Editing an antibody Fv against a bacterial TfoX N-terminal domain-containing protein

The target is a bacterial TfoX N-terminal domain-containing protein, possibly one domain of it: MAPKHDGFRDFVLDQLNGLPGLTHRAMFGGYGLYCGRVFFGIIHKGRLYFKTNAATAPRYREREMKRFRPNAKQTLNTYYEVPVDVLEDAGELTIWAQQASNL

The starting Fv, numbered sequentially along each chain, is: VH: QVQLQESGPGLVAPSQSLSITCTVSGFSLTSYIVNWVRQPPGKGLEWLGMILRKGHTFYNSALKSRLSISKDNSKSQVFLKMNSLHTDDTARYYCARSKKDYIDYWGQGTTLTVSS VL: DIVLTQSPASLSASVGETVTITCRASGNIDGDLAWYQQKQGKSPQLLVYSASKLADGVPSRFSGSGSGTQYSLKINSLQPEDFGSYYCQHETYSSATFGGGTKLEIK

All structures and binding effects described here are computed predictions, not measurements.

Step 1. Problem: What is the binding verdict on heavy-chain L52R? Solution: Indifferent, with no real change predicted. Leu52 in CDR-H2 rests against target Glu88, and arginine turns that contact into a salt bridge. Light-chain Tyr93 also gains contact with target Phe11 and Glu88. However, heavy-chain Arg53 and Lys54 lose their backbone hydrogen bonds to Glu88, and Arg53 its packing there, so the changes may cancel. The starting design remains the reference, the best so far.

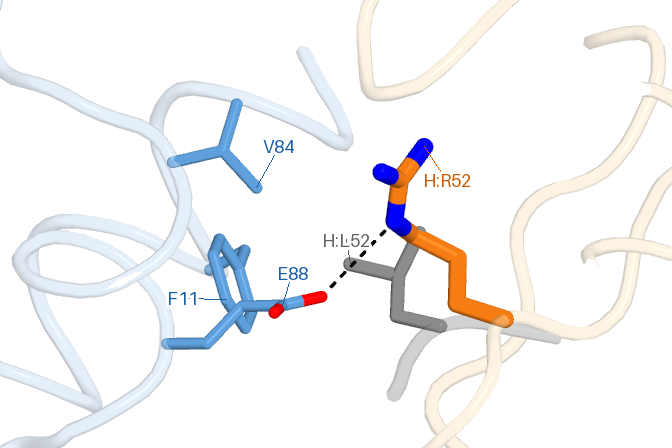
Heavy-chain L52R beside target Phe11, Val84 and Glu88, with the old side chain gray, the new one orange and target residues blue. Here and below, any dashes link polar atoms that lie close in one sampled model; a bond that most other predictions lack is treated as absent in the text.

Step 2. Problem: After light-chain D32I, does the binder attach better? Solution: No, it is predicted to attach less well. Asp32 in CDR-L1 forms salt bridges with target Arg47 and Lys66, whereas isoleucine only grazes Arg47. Light-chain Thr92 also loses contact with target Gly46. Removing a negative charge beside this basic patch probably explains the cost, and the edit is dropped.

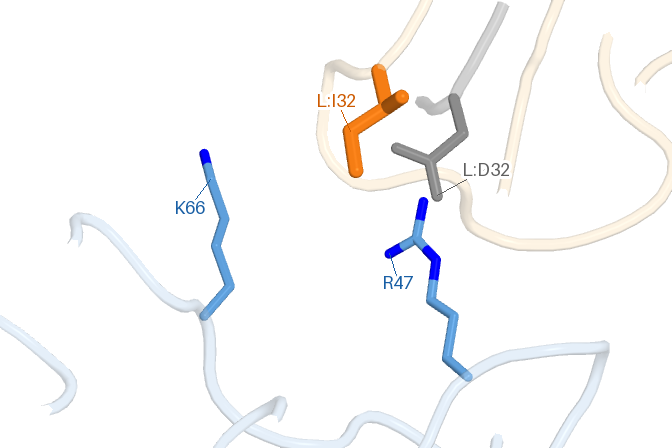
Light-chain D32I beside target Arg47 and Lys66.

Step 3. Problem: Do light-chain D32P, Y93F and S94N improve, impair or maintain binding? Solution: They are predicted to impair it. In the reference, Tyr93 in CDR-L3 lies against target Phe8, Val84 and Leu87 and hydrogen-bonds to Glu81, while its neighbor Ser94 touches Phe8. The variant cannot be placed reliably, so its contacts are unknown. Step 2 makes the loss of Asp32 a plausible contributor. The reference stands.

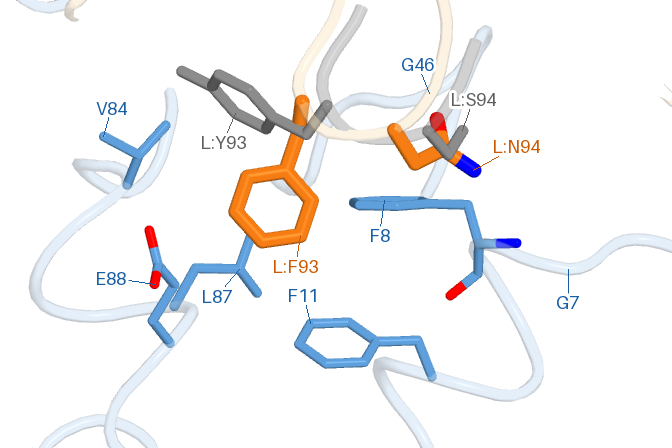
Light-chain Y93F and S94N near target Phe8, Phe11, Val84 and Leu87.

Step 4. Problem: What is the verdict on heavy-chain L52F, K54L and F58S? Solution: Unfavorable, with much weaker binding predicted. Leu52 and Lys54 originally meet target Glu88, and Phe58 covers Gly7, Phe8 and Phe11 on a target helix. No dependable pose emerges. Serine may be too small and polar for that aromatic surface, and leucine removes a positive charge near Glu88, but the effects cannot be separated. None is kept.

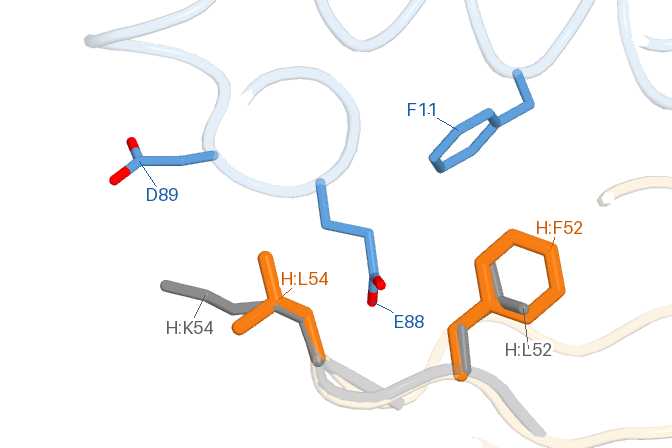
Heavy-chain K54L and L52F, laid onto the reference pose, near target Phe11, Glu88 and Asp89.

Step 5. Problem: Does the binder attach better with heavy-chain L52Y and F58S plus light-chain Y93E? Solution: No, it is predicted to attach far less well. The rings of Phe58 and Tyr93, which both meet target Phe8, are removed, and a bulkier residue replaces Leu52 beside target Glu88. The new arrangement is uncertain, but glutamate seems poorly suited to the nonpolar surface of target Phe8, Val84 and Leu87. The reference is unchanged.

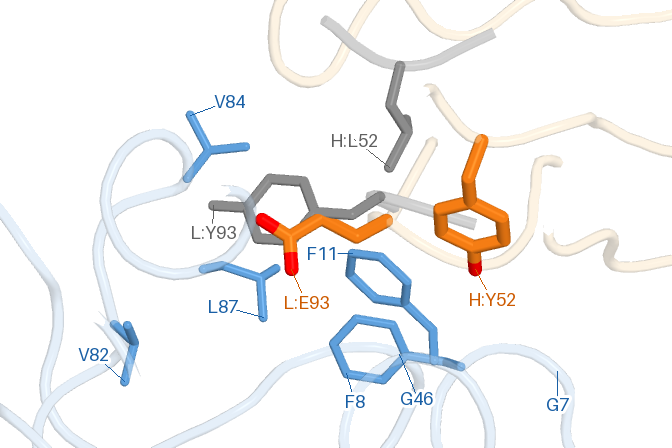
Light-chain Y93E and heavy-chain L52Y with target Phe8, Phe11, Val84 and Leu87.

Step 6. Problem: Do heavy-chain L52R and light-chain T92V and Y93F improve, impair or maintain binding? Solution: They are predicted to improve it, and all three enter the reference. Arg52 makes the same trade at target Glu88 as in step 1. Where Thr92 leans on target Gly46, valine only brushes Lys45, Gly46 and Arg47. Phe93 gives up the hydrogen bond to target Glu81 and sits against Phe8, Phe11, Val84, Leu87 and Glu88. A ring without a hydroxyl may suit this largely hydrophobic patch, although tyrosine reaches the same residues in step 1. Since L52R alone is neutral, one or both light-chain edits probably contribute.

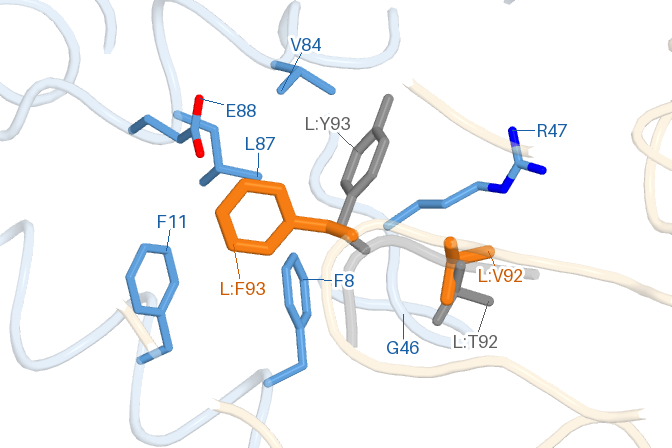
Light-chain Y93F and T92V among target Phe8, Phe11, Gly46, Arg47, Val84 and Leu87.

Step 7. Problem: What is the verdict on heavy-chain F58L with light-chain D32L and F93D? Solution: Unfavorable, with a large predicted loss. In the reference, Phe58 touches target Phe11, Asp32 pairs with target Arg47, and Phe93 occupies the hydrophobic patch. The variant has no trustworthy pose, but it removes an acid from a basic site and puts one at a greasy site, and either could hurt. The edits are discarded.

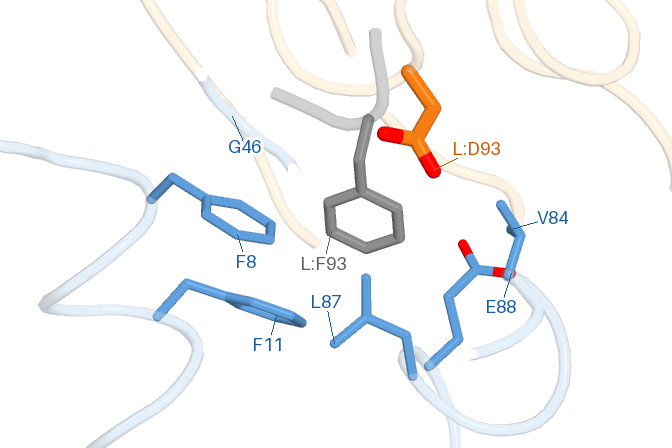
Light-chain F93D, laid onto the reference pose, near target Phe8, Phe11, Val84 and Leu87.

Step 8. Problem: After heavy-chain T57K, does the binder attach better? Solution: No, predicted attachment is about as before. Neither threonine nor lysine at this CDR-H2 position keeps a steady contact with the target, which may explain the indifference. Light-chain Asp30 gains a salt bridge to target Arg47 without evident benefit. The reference keeps Thr57.

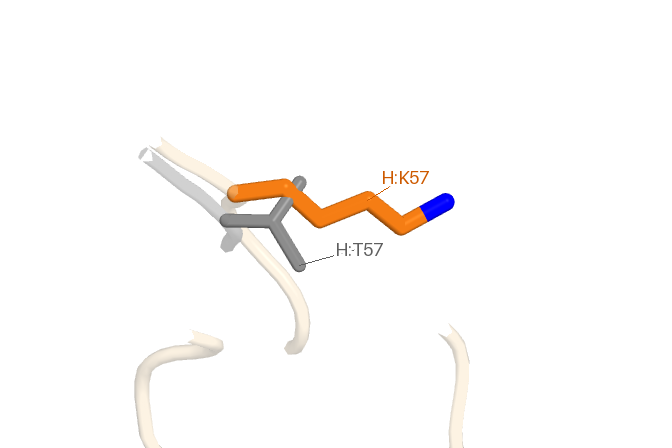
Heavy-chain T57K, with no target residue close enough to draw.

Step 9. Problem: Do heavy-chain K54R and light-chain F93A and S94N improve, impair or maintain binding? Solution: They are predicted to impair it greatly. Lys54 only skims target Glu88 and Asp89, Ser94 touches target Phe8, and Phe93 spans the hydrophobic patch. Shrinking that ring to a methyl group is a plausible cause, but the edits come together and the new contacts are unresolved. The reference stands.

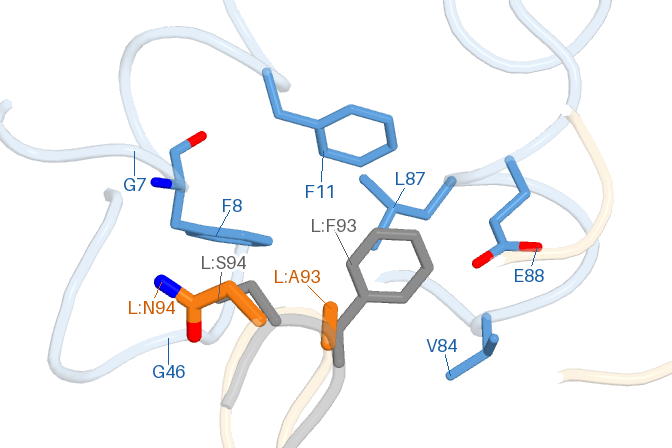
Light-chain F93A and S94N near target Phe8, Phe11, Val84 and Leu87.

Step 10. Problem: What is the verdict on light-chain I29Y? Solution: Favorable, with stronger binding predicted. Ile29 in CDR-L1 hardly reaches target Arg47. Tyrosine lies against target Lys45 and gains a backbone hydrogen bond to Arg47. A broad ring can rest along a lysine's carbon chain, and it may also help seat the loop, though a backbone bond need not require tyrosine. The edit joins the reference.

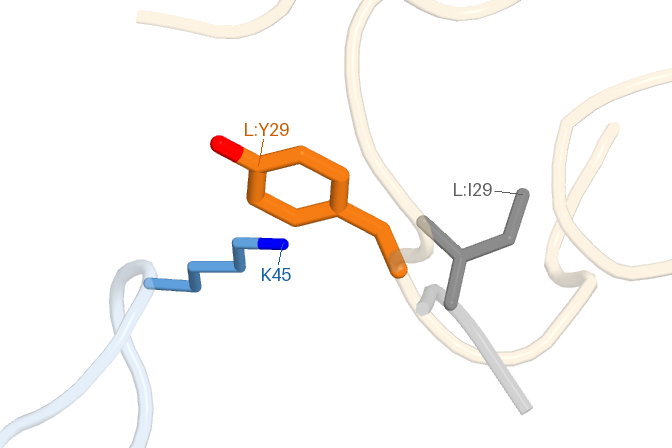
Light-chain I29Y beside target Lys45.

Step 11. Problem: Does the binder attach better with heavy-chain F58L and light-chain G27R and Y29F? Solution: No, it is predicted to attach far less well, and its pose is uncertain. Leucine removes the Phe58 ring from target Phe11, arginine replaces a glycine at the edge of target Lys45, and position 29 loses its hydroxyl. Lost aromatic packing or repulsion between positive charges could be responsible. None is carried forward.

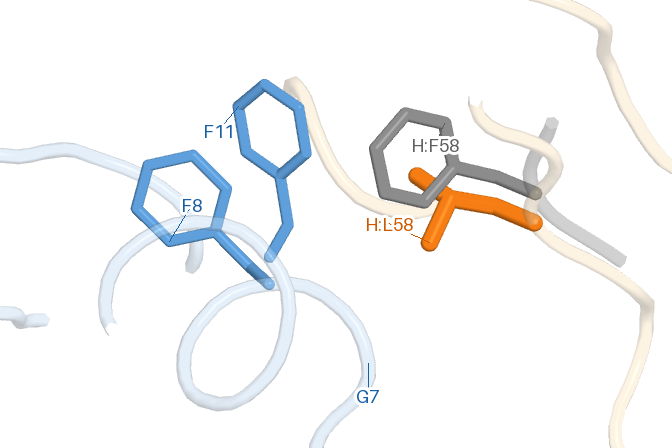
Heavy-chain F58L beside target Gly7, Phe8 and Phe11.

Step 12. Problem: Do heavy-chain F58T and light-chain Y29L and S94R improve, impair or maintain binding? Solution: They are expected to impair it severely. The edits remove the rings that meet target Phe11 and Lys45, and replace the small serine beside target Phe8 with a long, charged side chain. Poorer packing and crowding are reasonable guesses, with no reliable structure to confirm them. The reference is retained.

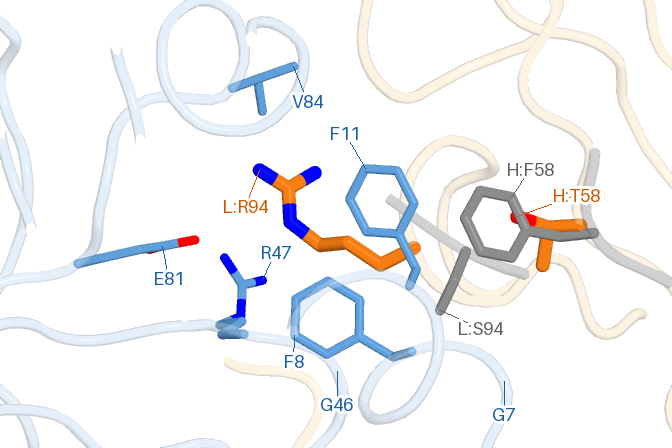
Light-chain S94R and heavy-chain F58T, laid onto the reference pose, near target Gly7, Phe8 and Phe11.

Step 13. Problem: What is the verdict on light-chain N28D, D30W and F93V? Solution: Unfavorable, with weaker binding predicted. Position 28 stays at the fringe of target Lys45. Trp30 lies against target Arg47 and Lys66, where aspartate only grazes Arg47. Val93 keeps target Phe8, Val84 and Leu87 but loses Phe11 and Glu88. Valine's shorter reach may outweigh anything tryptophan adds, and the set is dropped.

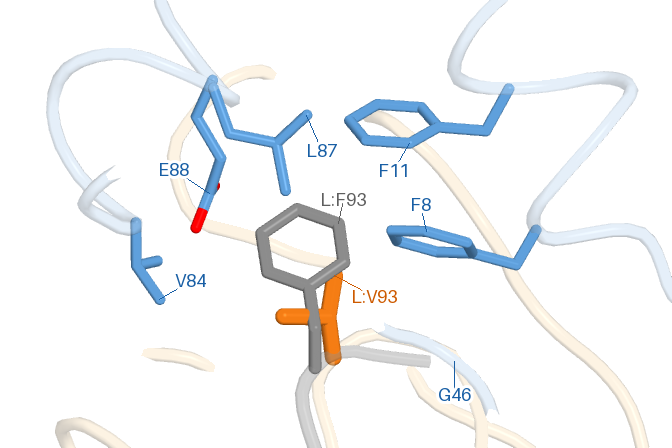
Light-chain F93V among target Phe8, Phe11, Val84, Leu87 and Glu88.

Step 14. Problem: Does the binder attach better with heavy-chain Y32S and light-chain E91Q and S94A? Solution: Yes, it is predicted to attach better, and all three enter the reference. Heavy-chain position 32 and light-chain position 91 make no lasting target contact before or after. Ala94 touches target Phe8 just as serine does. A small nonpolar side chain may suit that ring better, but the contacts do not explain the gain.

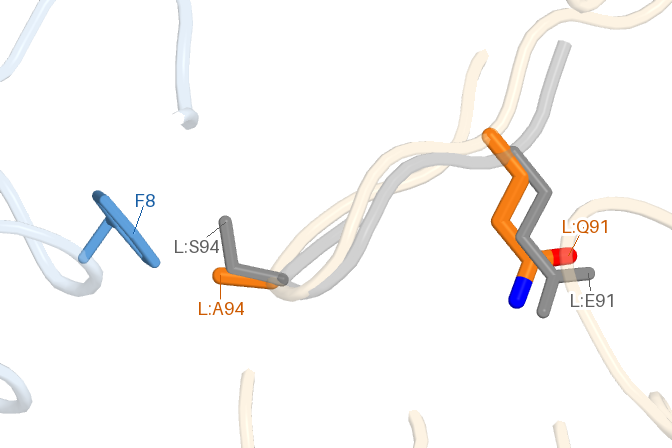
Light-chain S94A and E91Q with target Phe8.

Step 15. Problem: Do heavy-chain T30S and I103V and light-chain Y29I improve, impair or maintain binding? Solution: They are predicted to maintain it. Neither heavy-chain position steadily touches the target. Ile29 loses the packing against target Lys45 but keeps the backbone bond to Arg47, and heavy-chain Lys54 loses contact with target Glu88. In possible compensation, light-chain Ile2 meets target Lys45, Val92 meets target Gly46, and Asp30 forms a salt bridge with target Arg47. Tyr29 thus seems replaceable in this setting, though the reference stays as it is.

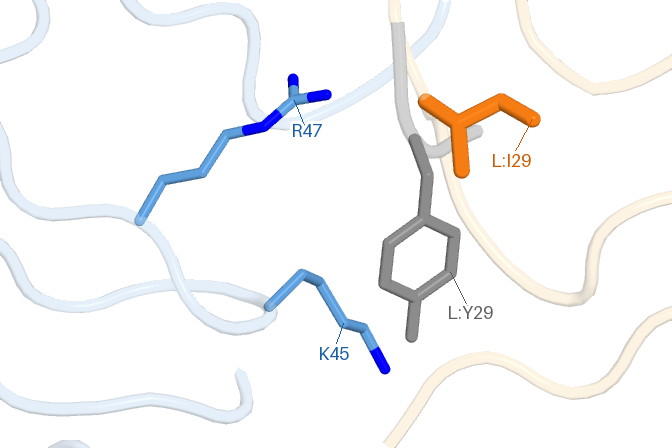
Light-chain Y29I beside target Lys45 and Arg47.

The best design comes from step 14 and is predicted to bind far better than the start. It carries heavy-chain Y32S and L52R and light-chain I29Y, E91Q, T92V, Y93F and S94A.

Its sequence is: VH: QVQLQESGPGLVAPSQSLSITCTVSGFSLTSSIVNWVRQPPGKGLEWLGMIRRKGHTFYNSALKSRLSISKDNSKSQVFLKMNSLHTDDTARYYCARSKKDYIDYWGQGTTLTVSS VL: DIVLTQSPASLSASVGETVTITCRASGNYDGDLAWYQQKQGKSPQLLVYSASKLADGVPSRFSGSGSGTQYSLKINSLQPEDFGSYYCQHQVFASATFGGGTKLEIK

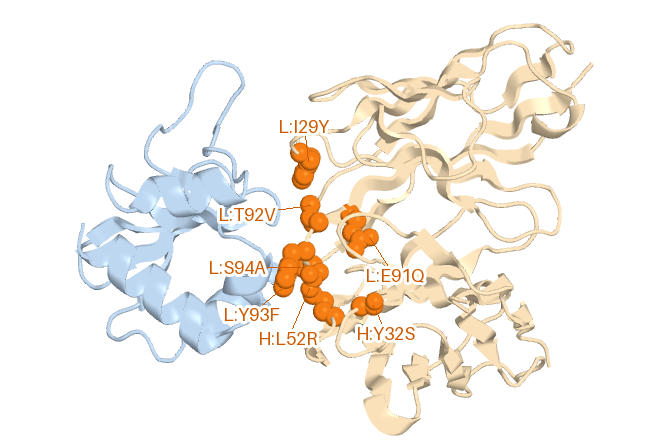
The whole final complex, with the target pale blue, the binder pale orange and side chains that differ from the start as orange spheres.

The predictions favor aromatic cover for the target's hydrophobic helical surface. In the confidently modelled final complex, light-chain Phe93 spans target Phe8, Phe11, Val84, Leu87 and Glu88, heavy-chain His56 and Phe58 meet Phe11, and the small light-chain Ala94 sits against Phe8. They also favor basic residues at heavy-chain 52 to 54 around target Glu88. Light-chain Asn28 and Tyr29 add backbone hydrogen bonds to target Lys45 and Arg47, respectively.

The predictions argue against small or acidic residues at light-chain 93, larger polar ones at light-chain 94, and replacing heavy-chain Phe58, although that evidence comes entirely from combined edits. They also favor keeping light-chain Asp32: its salt bridges are not among the final contacts, but isoleucine there by itself weakens the starting design's predicted binding.